# A nanobody against a YafQ family toxin

The starting design was a 121-residue nanobody (VHH) that lay against a YafQ family toxin of a type II toxin-antitoxin system, using all three CDR loops and part of its framework. All structures and binding effects described here were predicted by computation, and none was measured.

Target sequence: MMRIVQPSLFKKDVKRMRKRGKDLEKLKVVIQHLVAGDTLPVRNKDHALSGNWAGWRDCHIEPDWLLLYQVTEEALILGRTGTHADLF

Starting nanobody: EVKLVESGGGLVQPGGSLRLSCAASGRTSDIDLIGWYRQTPGKQRDLVAGILLGEIELYGDSVKGRFTISRDNTKNTVYLQMNSLKPEDTAVYYCAASRTYGLTDVVRTYWGQGTQVTVSS

A model of the two together, with the target as the first chain:
Amino acid sequence: MMRIVQPSLFKKDVKRMRKRGKDLEKLKVVIQHLVAGDTLPVRNKDHALSGNWAGWRDCHIEPDWLLLYQVTEEALILGRTGTHADLF
Amino acid sequence: EVKLVESGGGLVQPGGSLRLSCAASGRTSDIDLIGWYRQTPGKQRDLVAGILLGEIELYGDSVKGRFTISRDNTKNTVYLQMNSLKPEDTAVYYCAASRTYGLTDVVRTYWGQGTQVTVSS
């Protein structure tokens, strides 16, 4: 994995989750696994999306706190984070 | 319009330490990811360490536990403390910075010129 890419929506998403009192350390732990190329623990329920979201993955920071991301040969793309209602 | 200048590279024996510095200047207020990548000949640049959104410190797997990224906001400077260096750490180390981007923006990463780190007995 060569670099991290973050759209402005991701920054807004993180600010919103912090304002809600979410523990950003949980987000950091998951991002650290992705940067390291680790298989995510089963509890994160990591899975590929399909259809309009083809090429994206969804994993759970908490049961209703998701991270949507994409991995290419050049980058880890941190797309969105938030609740199901925030993102879908 | 962001300029990044690395320093602190050099030759060191296995097990040794180095500290890299990256001084950032220009329009730095919108930089939301800053850190270090490294490259060996014929390979792509790999993340070594970064600070995302000013608070999320990230490390490549091969350096976790040995390298520490930090910053001094009063000097617009990011540091990489590299301990327990191995021959596999030999590479050109680049400071890199990026802004968050909108859906219509081209992603822009600013790179320093690189500093050589050589770990050899």
């Amino acid at each position: 994995m060569m670099r991290i890419v973050q759209p402005s929506l991701f920054k807004k998403d993180v600010k919103r989750m912090r304002k809600r009192g979410k523990d950003l350390e949980k987000l950091k732990v998951v991002i650290q696994h992705l940067v390291a190329g680790d298989t995510l623990p089963v509890r994160n329920k990591d899975h590929a999306l399909s259809g309009n979201w083809a090429g994206w993955r969804d994993c759970h920071i908490e049961p209703d706190w998701l991270l949507l991301y994409q991995v290419t040969e050049e980058a880890l793309i941190l797309g969105r984070t938030g609740t199901h209602a925030d993102l879908f | 319009e962001v300029k990044l200048v690395e320093s602190g590279g050099g030759l060191v024996q296995p097990g040794g330490s180095l500290r890299l510095s990256c001084a950032a200047s220009g329009r730095t207020s919108d930089i939301d990811l800053i850190g270090w990548y490294r490259q060996t000949p014929g390979k792509q640049r790999d993340l070594v360490a970064g600070i995302l959104l000013g608070e999320i410190e990230l490390y490549g797997d091969s350096v976790k536990g040995r390298f520490t990224i930090s910053r001094d906001n009063t000097k617009n400077t990011v540091y990489l403390q590299m301990n327990s260096l191995k021959p596999e750490d030999t590479a050109v180390y680049y400071c890199a910075a990026s802004r968050t981007y909108g859906l219509t923006d081209v992603v822009r990463t600013y790179w320093g010129q690189g500093t050589q780190v050589t770990v050899s007995s």

Numbering runs sequentially along each chain, without an antibody scheme. CDR3 followed the target from strand residue V5 to the helix bearing S8 and K11, and CDR1 touched I4 and K11. CDR2 covered a helical surface that included target F10, V14, K28 and I31, while the framework rested on the toxin's N-terminus and around its V35. Each round mutated the baseline, meaning the best design so far.

## Round 1: S98E and Y101D

Two CDR3 residues became acidic. S98 had hydrogen-bonded to target Q6, while Y101 had lain along V5, Q6 and P7 and made backbone hydrogen bonds with S8. Predicted affinity was far lower, and no reliable pose emerged. Charge beside this uncharged stretch, or loss of the ring, may have been responsible.

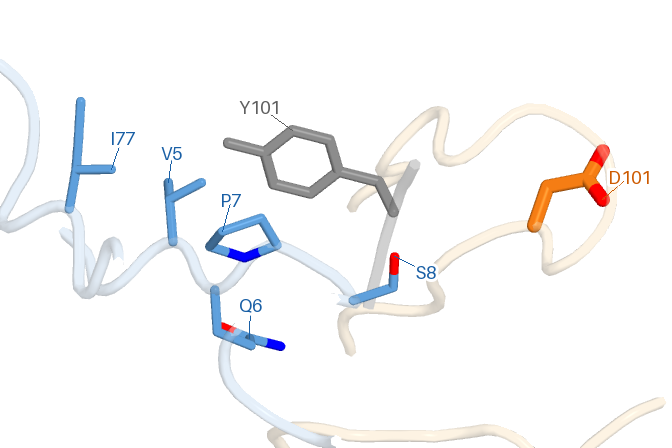
Y101D is laid onto the earlier pose beside target V5, Q6, P7 and S8, with the old side chain gray, the new one orange and target residues blue. Throughout, dashed lines are the polar contacts of just the one model drawn; only those that persist from model to model count as bonds in the text.

## Round 2: T100V

In CDR3, T100 had touched target P7, S8 and K11. Its replacement by valine was inferior by the score. V100 kept P7 and S8 but lost K11, and the nanobody's S98 lost its hydrogen bond to target Q6. The two side chains are similar in shape, which suggested that the hydroxyl mattered.

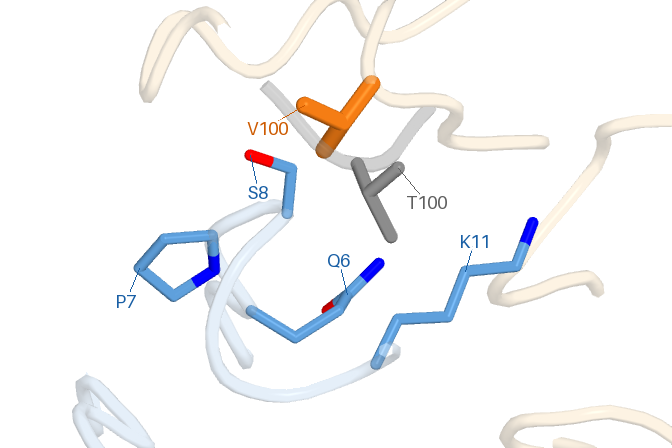
T100V is shown with target Q6, P7, S8 and K11.

## Round 3: E55I

Isoleucine replaced E55 of CDR2, which had formed a salt bridge with target R18. Predicted affinity came out lower. I55 only grazed target R18 and L24, and framework Y37 lost its hydrogen bond to the backbone of target I4. In this setting, the new side chain apparently offered too little to replace the ion pair.

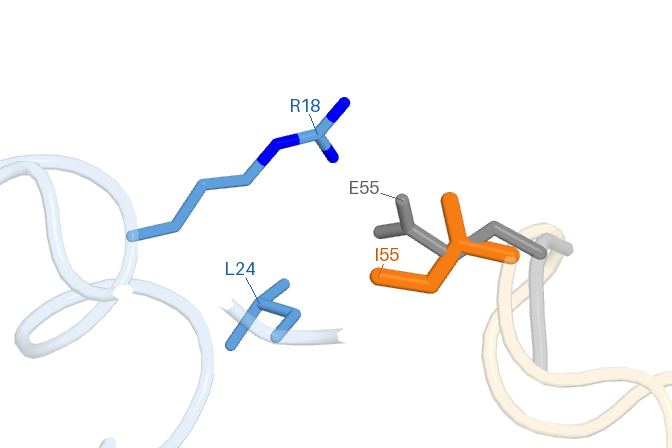
E55I appears beside target R18 and L24.

## Round 4: E55I and V107I

The mutation of E55, the partner of target R18, was paired with an enlargement of CDR3's V107, which had rested on target V5. By the score, the pair was inferior. I107 kept the V5 contact, while I55 merely brushed target L24. The lost salt bridge was again a plausible cost.

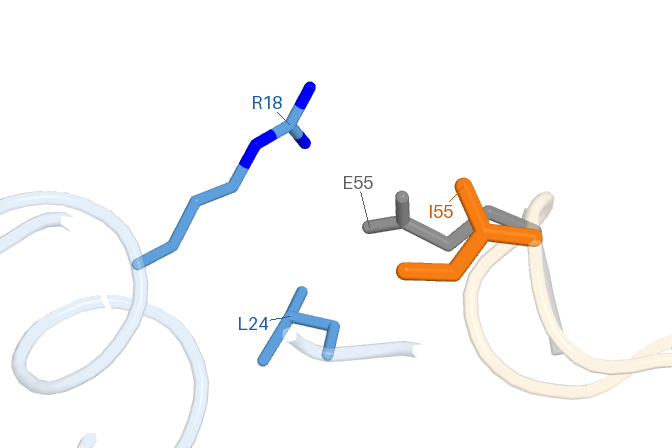
E55I is drawn with target R18 and L24.

## Round 5: S98E and V107I

Both mutations fell in CDR3, where S98 had bonded to target Q6 and V107 had touched V5. The variant had lower predicted affinity. E98 gained a salt bridge with target R3 and I107 stayed on V5, but target I4 lost its packing with nanobody L33 and its hydrogen bond with Y37. The new ion pair may have come at the expense of the fit along the strand.

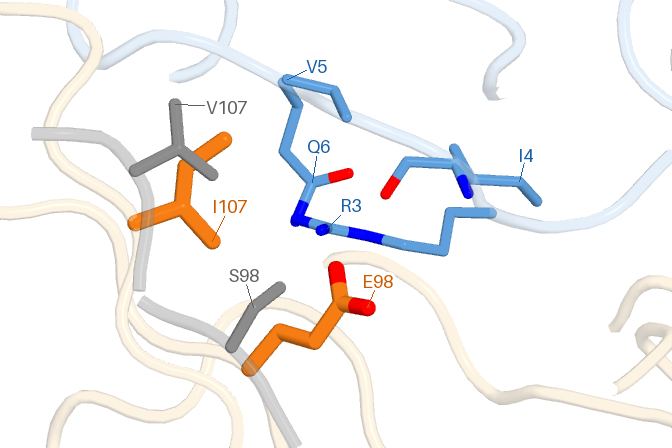
S98E and V107I are shown along target R3, I4, V5 and Q6.

## Round 6: I56E

I56 of CDR2, which had leaned on target K28, became glutamate. The result was far inferior by the score and could not be placed with confidence. Although a nearby lysine might seem to invite an acid, isoleucine had probably been using its hydrocarbon stem, in surroundings too nonpolar for a carboxylate.

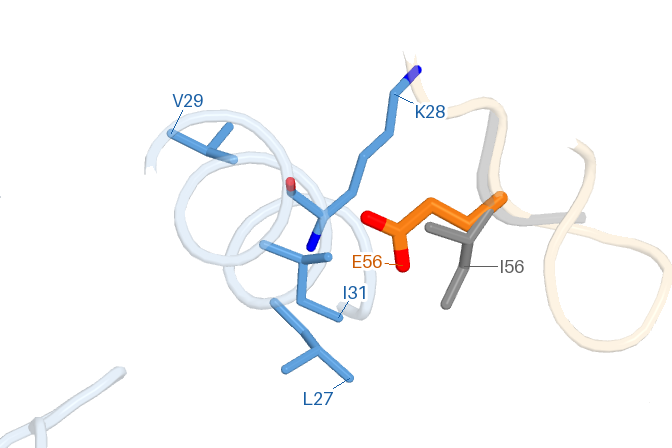
I56E is overlaid on the earlier pose near target L27, K28, V29 and I31.

## Round 7: L33M and L53R

L33 in CDR1 had touched target I4, and L53 in CDR2 had covered target F10, K11 and V14. With methionine and arginine in their places, predicted affinity was much lower and the pose uncertain. Arginine would plausibly suit neither the hydrophobic patch nor the lysine, though its effect was not separated from that of methionine.

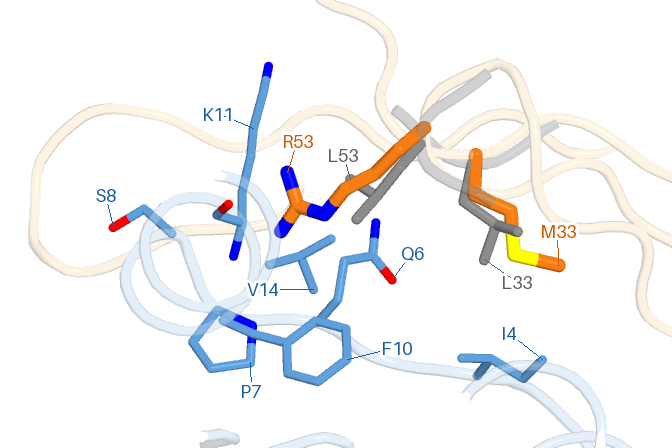
L53R and L33M are laid onto the earlier pose near target I4, F10, K11 and V14.

## Round 8: I56Y and Y59N

Two CDR2 residues changed: I56, which had sat against target K28, and Y59, which had made a backbone hydrogen bond to target Q32. This design was greatly inferior by the score, with no dependable pose to explain why. A buried hydroxyl at position 56 or lost structural support from the ring at 59 could each have contributed.

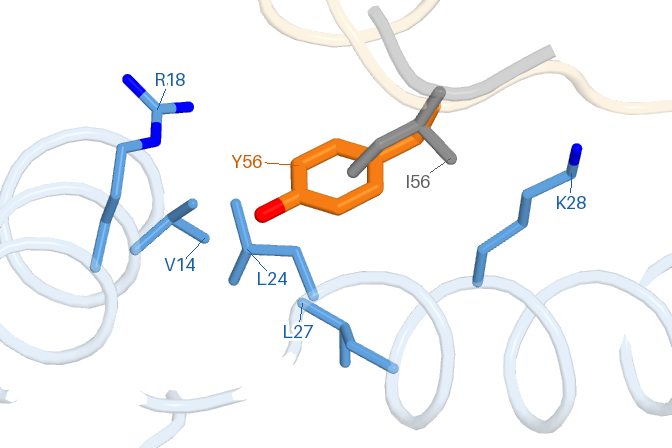
I56Y is superimposed on the earlier pose among target V14, R18, L24, L27 and K28.

## Round 9: L33F

Phenylalanine replaced L33, the CDR1 contact with target I4. Predicted affinity was higher, and L33F entered the baseline. F33 still lay on I4, while nanobody Y101 gained a backbone-to-backbone hydrogen bond with target Q6 and L58 lost contact with target Q32. The larger ring may have filled the space better and helped seat CDR3.

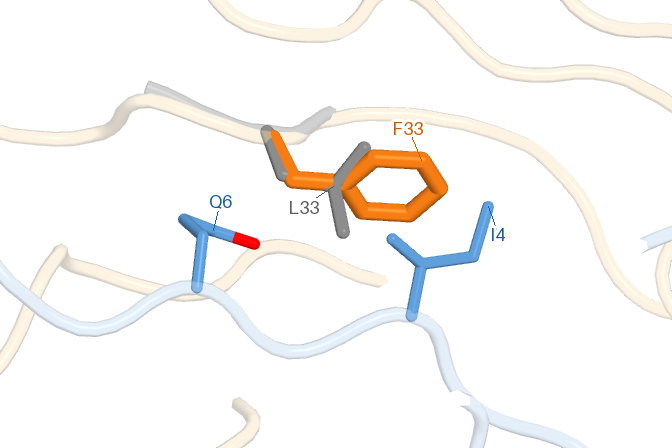
L33F is shown beside target I4 and Q6.

## Round 10: I56F and V107I

I56 in CDR2 had touched only target K28, and V107 in CDR3 only V5. The double mutant was superior by the score, so both mutations were carried forward. F56 spread across target V14, L24, L27 and K28, and its neighbor E57 gained a salt bridge with K28. I107 simply retained V5. Filling the hydrophobic patch seemed the likelier source of the gain, although neither mutation was tested alone.

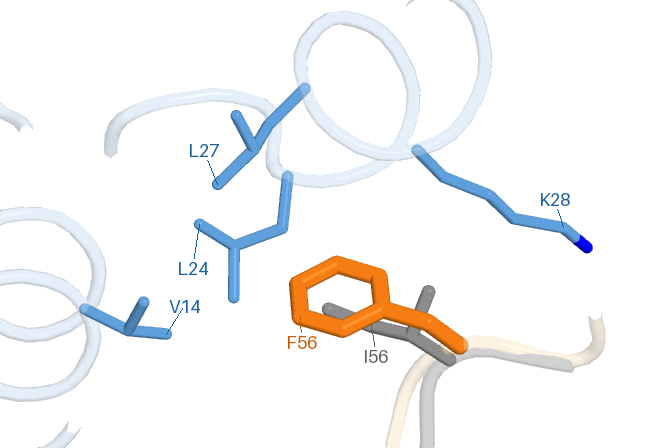
I56F appears among target V14, L24, L27 and K28.

## Round 11: L52F

L52 of CDR2, then in contact with target I4 and Q6, became phenylalanine. Predicted affinity was far lower. F52 kept both partners and added target F10 and L78, but nanobody F56 lost V14. The ring may have wedged the loop out of its best fit, despite touching more of the target.

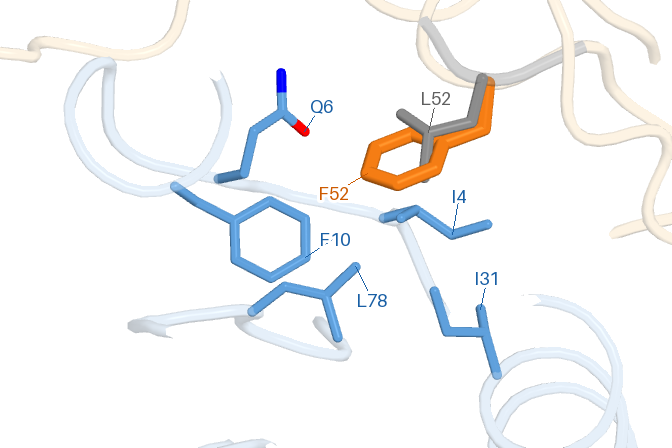
L52F is drawn with target I4, Q6, F10, I31 and L78.

## Round 12: L58D

Aspartate replaced L58, the CDR2 residue resting on target I31 and Q32. The score placed this variant as far inferior, and no convincing pose was found. A short, charged side chain probably could neither cover that helix nor repay the cost of shedding its water.

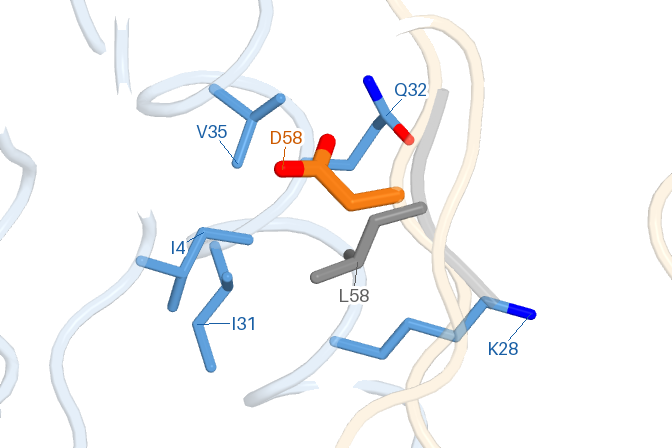
L58D is laid onto the earlier pose near target I4, K28, I31, Q32 and V35.

## Round 13: D32Q

The nanobody's D32, in CDR1, had touched target Q6 and formed a salt bridge with K11. Neutral glutamine gave much lower predicted affinity. It kept only the Q6 contact, and the bridge between nanobody E57 and target K28 also disappeared. A negative charge facing K11 therefore appeared important.

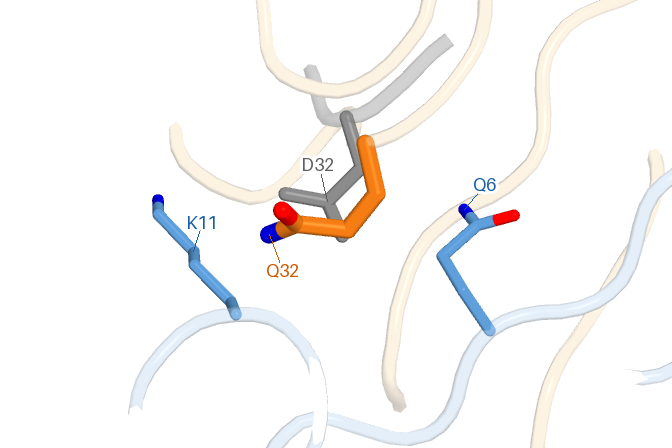
D32Q is shown with target Q6 and K11.

## Round 14: F56I and E57D

In CDR2, F56 had covered target V14, L24, L27 and K28, and E57 had paired with K28. Restoring isoleucine and shortening the acid produced a design inferior by the score. D57 preserved the salt bridge, whereas I56 reached only K28, pointing to lost hydrophobic packing as the likelier cause.

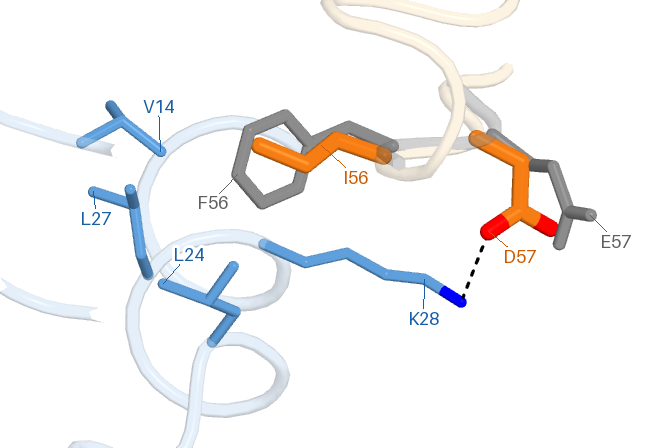
F56I and E57D appear beside target V14, L24, L27 and K28.

## Round 15: F56E

Glutamate took the place of the CDR2 ring that had spanned target V14, L24, L27 and K28. Predicted affinity was far lower, and the model gave no trustworthy placement. As in round 6, this largely nonpolar patch seemed to reject a charge.

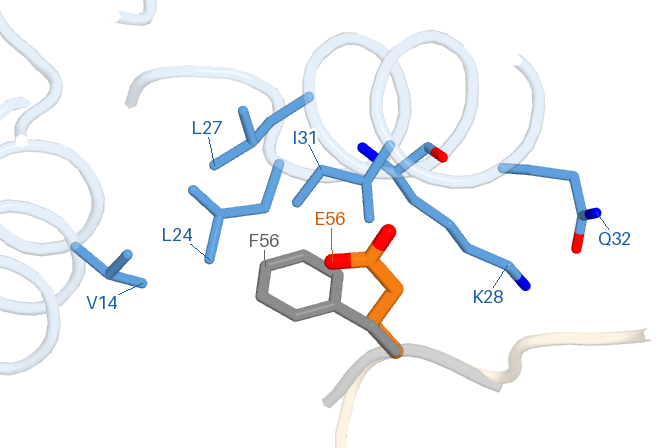
F56E is overlaid on the earlier pose near target V14, L24, L27 and K28.

## Round 16: E55I and G102P

E55 in CDR2 had still been paired with target R18, while G102 in CDR3 had only skimmed target S8. Together the mutations were superior by the score, and both joined the baseline. I55 lightly touched target V14, R18 and L24, and P102 remained at the fringe of S8, so the contacts did not explain the gain. Proline may have stiffened CDR3, or the neighboring F56, absent in rounds 3 and 4, may have made I55 more acceptable.

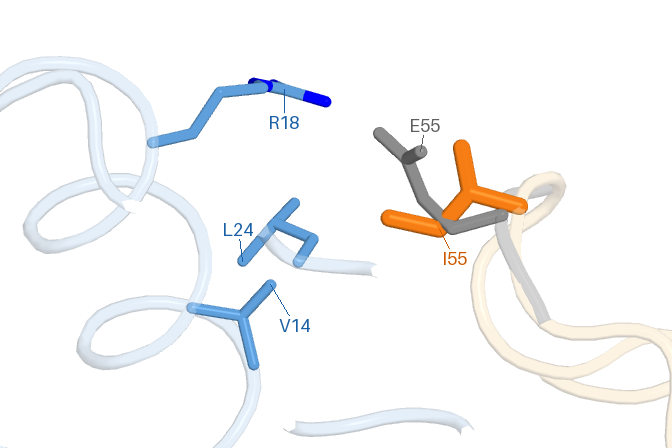
E55I is shown near target V14, R18 and L24.

## Round 17: T100S

T100 of CDR3, which had touched target P7 and hydrogen-bonded to the backbone of Q6, was trimmed to serine. Lower predicted affinity followed. S100 kept P7 but lost the hydrogen bond, and nanobody E57 and K64 lost contacts with target K28 and Q32, respectively. Taken with round 2, this suggested that threonine supplied both a hydroxyl and a branch to orient it.

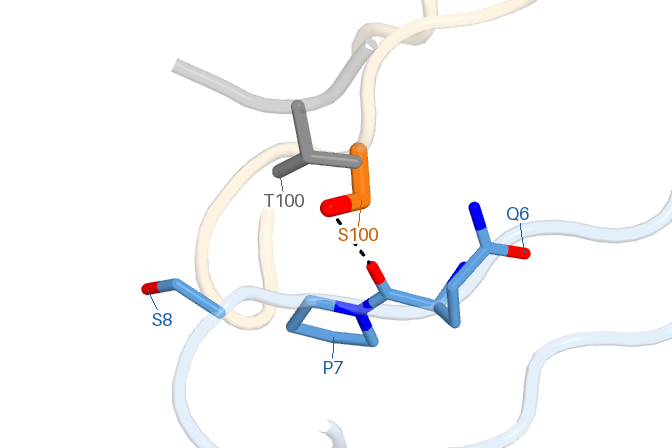
T100S is drawn beside target Q6, P7 and S8.

## Round 18: F33Y and L52F

F33 in CDR1 and L52 in CDR2 had both pressed against target I4. Enlarging the two left the design far inferior by the score. Y33 stayed on I4, but F52 touched target Q6, I31 and L78 instead, and nanobody F56 again lost V14. The resemblance to round 11 suggested crowding at position 52, leaving the effect of the tyrosine unresolved.

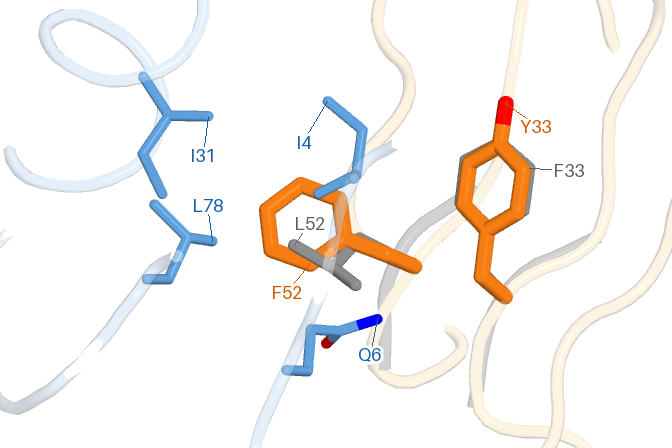
L52F and F33Y appear with target I4, Q6, I31 and L78.

## Round 19: Y101D

Aspartate replaced Y101 of CDR3, which in this baseline had no consistent contact with the target. Predicted affinity was essentially unchanged, and the baseline was retained. D101 likewise found no stable partner, though framework R45 gained a contact with target M1. A mutation that had accompanied a large loss in round 1 was tolerated here, perhaps because the position had left the interface, or because S98E was absent.

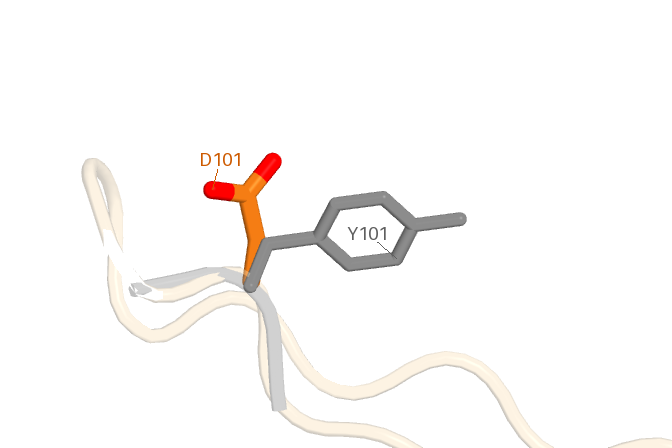
Y101D is shown with no target residue close enough to be drawn.

## The final design

The best design came from round 16 and carried L33F, E55I, I56F, G102P and V107I. It was far superior to the start by the score, and its interface was predicted with confidence.

Final nanobody: EVKLVESGGGLVQPGGSLRLSCAASGRTSDIDFIGWYRQTPGKQRDLVAGILLGIFELYGDSVKGRFTISRDNTKNTVYLQMNSLKPEDTAVYYCAASRTYPLTDVIRTYWGQGTQVTVSS

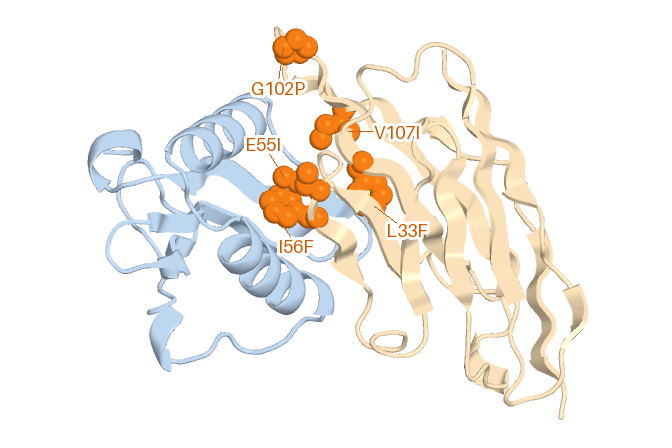
The final complex is shown with the target pale blue, the nanobody pale orange and the side chains that differ from the start as orange spheres.

## What the target asked of a binder

The predictions favored hydrophobic coverage of two target surfaces. On the strand, nanobody F33, L47 and L52 gathered around target I4, with I107 on V5. On the helices, nanobody L53 covered target F10 and V14, F56 spanned V14, L24, L27 and K28, and L58 lay on I31, Q32 and V35. Phenylalanine was preferred at 33 and probably at 56, whereas 52 favored the smaller leucine.

Polar contacts completed the modelled interface. The predictions favored an acid at nanobody position 32 facing target K11, and threonine at 100 bonding to the backbone of target Q6. Nanobody E57 and K64 also formed salt bridges with target K28 and D38, and D105 hydrogen-bonded to target S8, though none of these was tested alone. I55 and P102 were favored only as a pair.

The changes to avoid, by these predictions, were acids at nanobody positions 56 and 58, probably arginine at 53, an aromatic ring at 52, loss of the charge at 32, and even close substitutes for threonine at 100.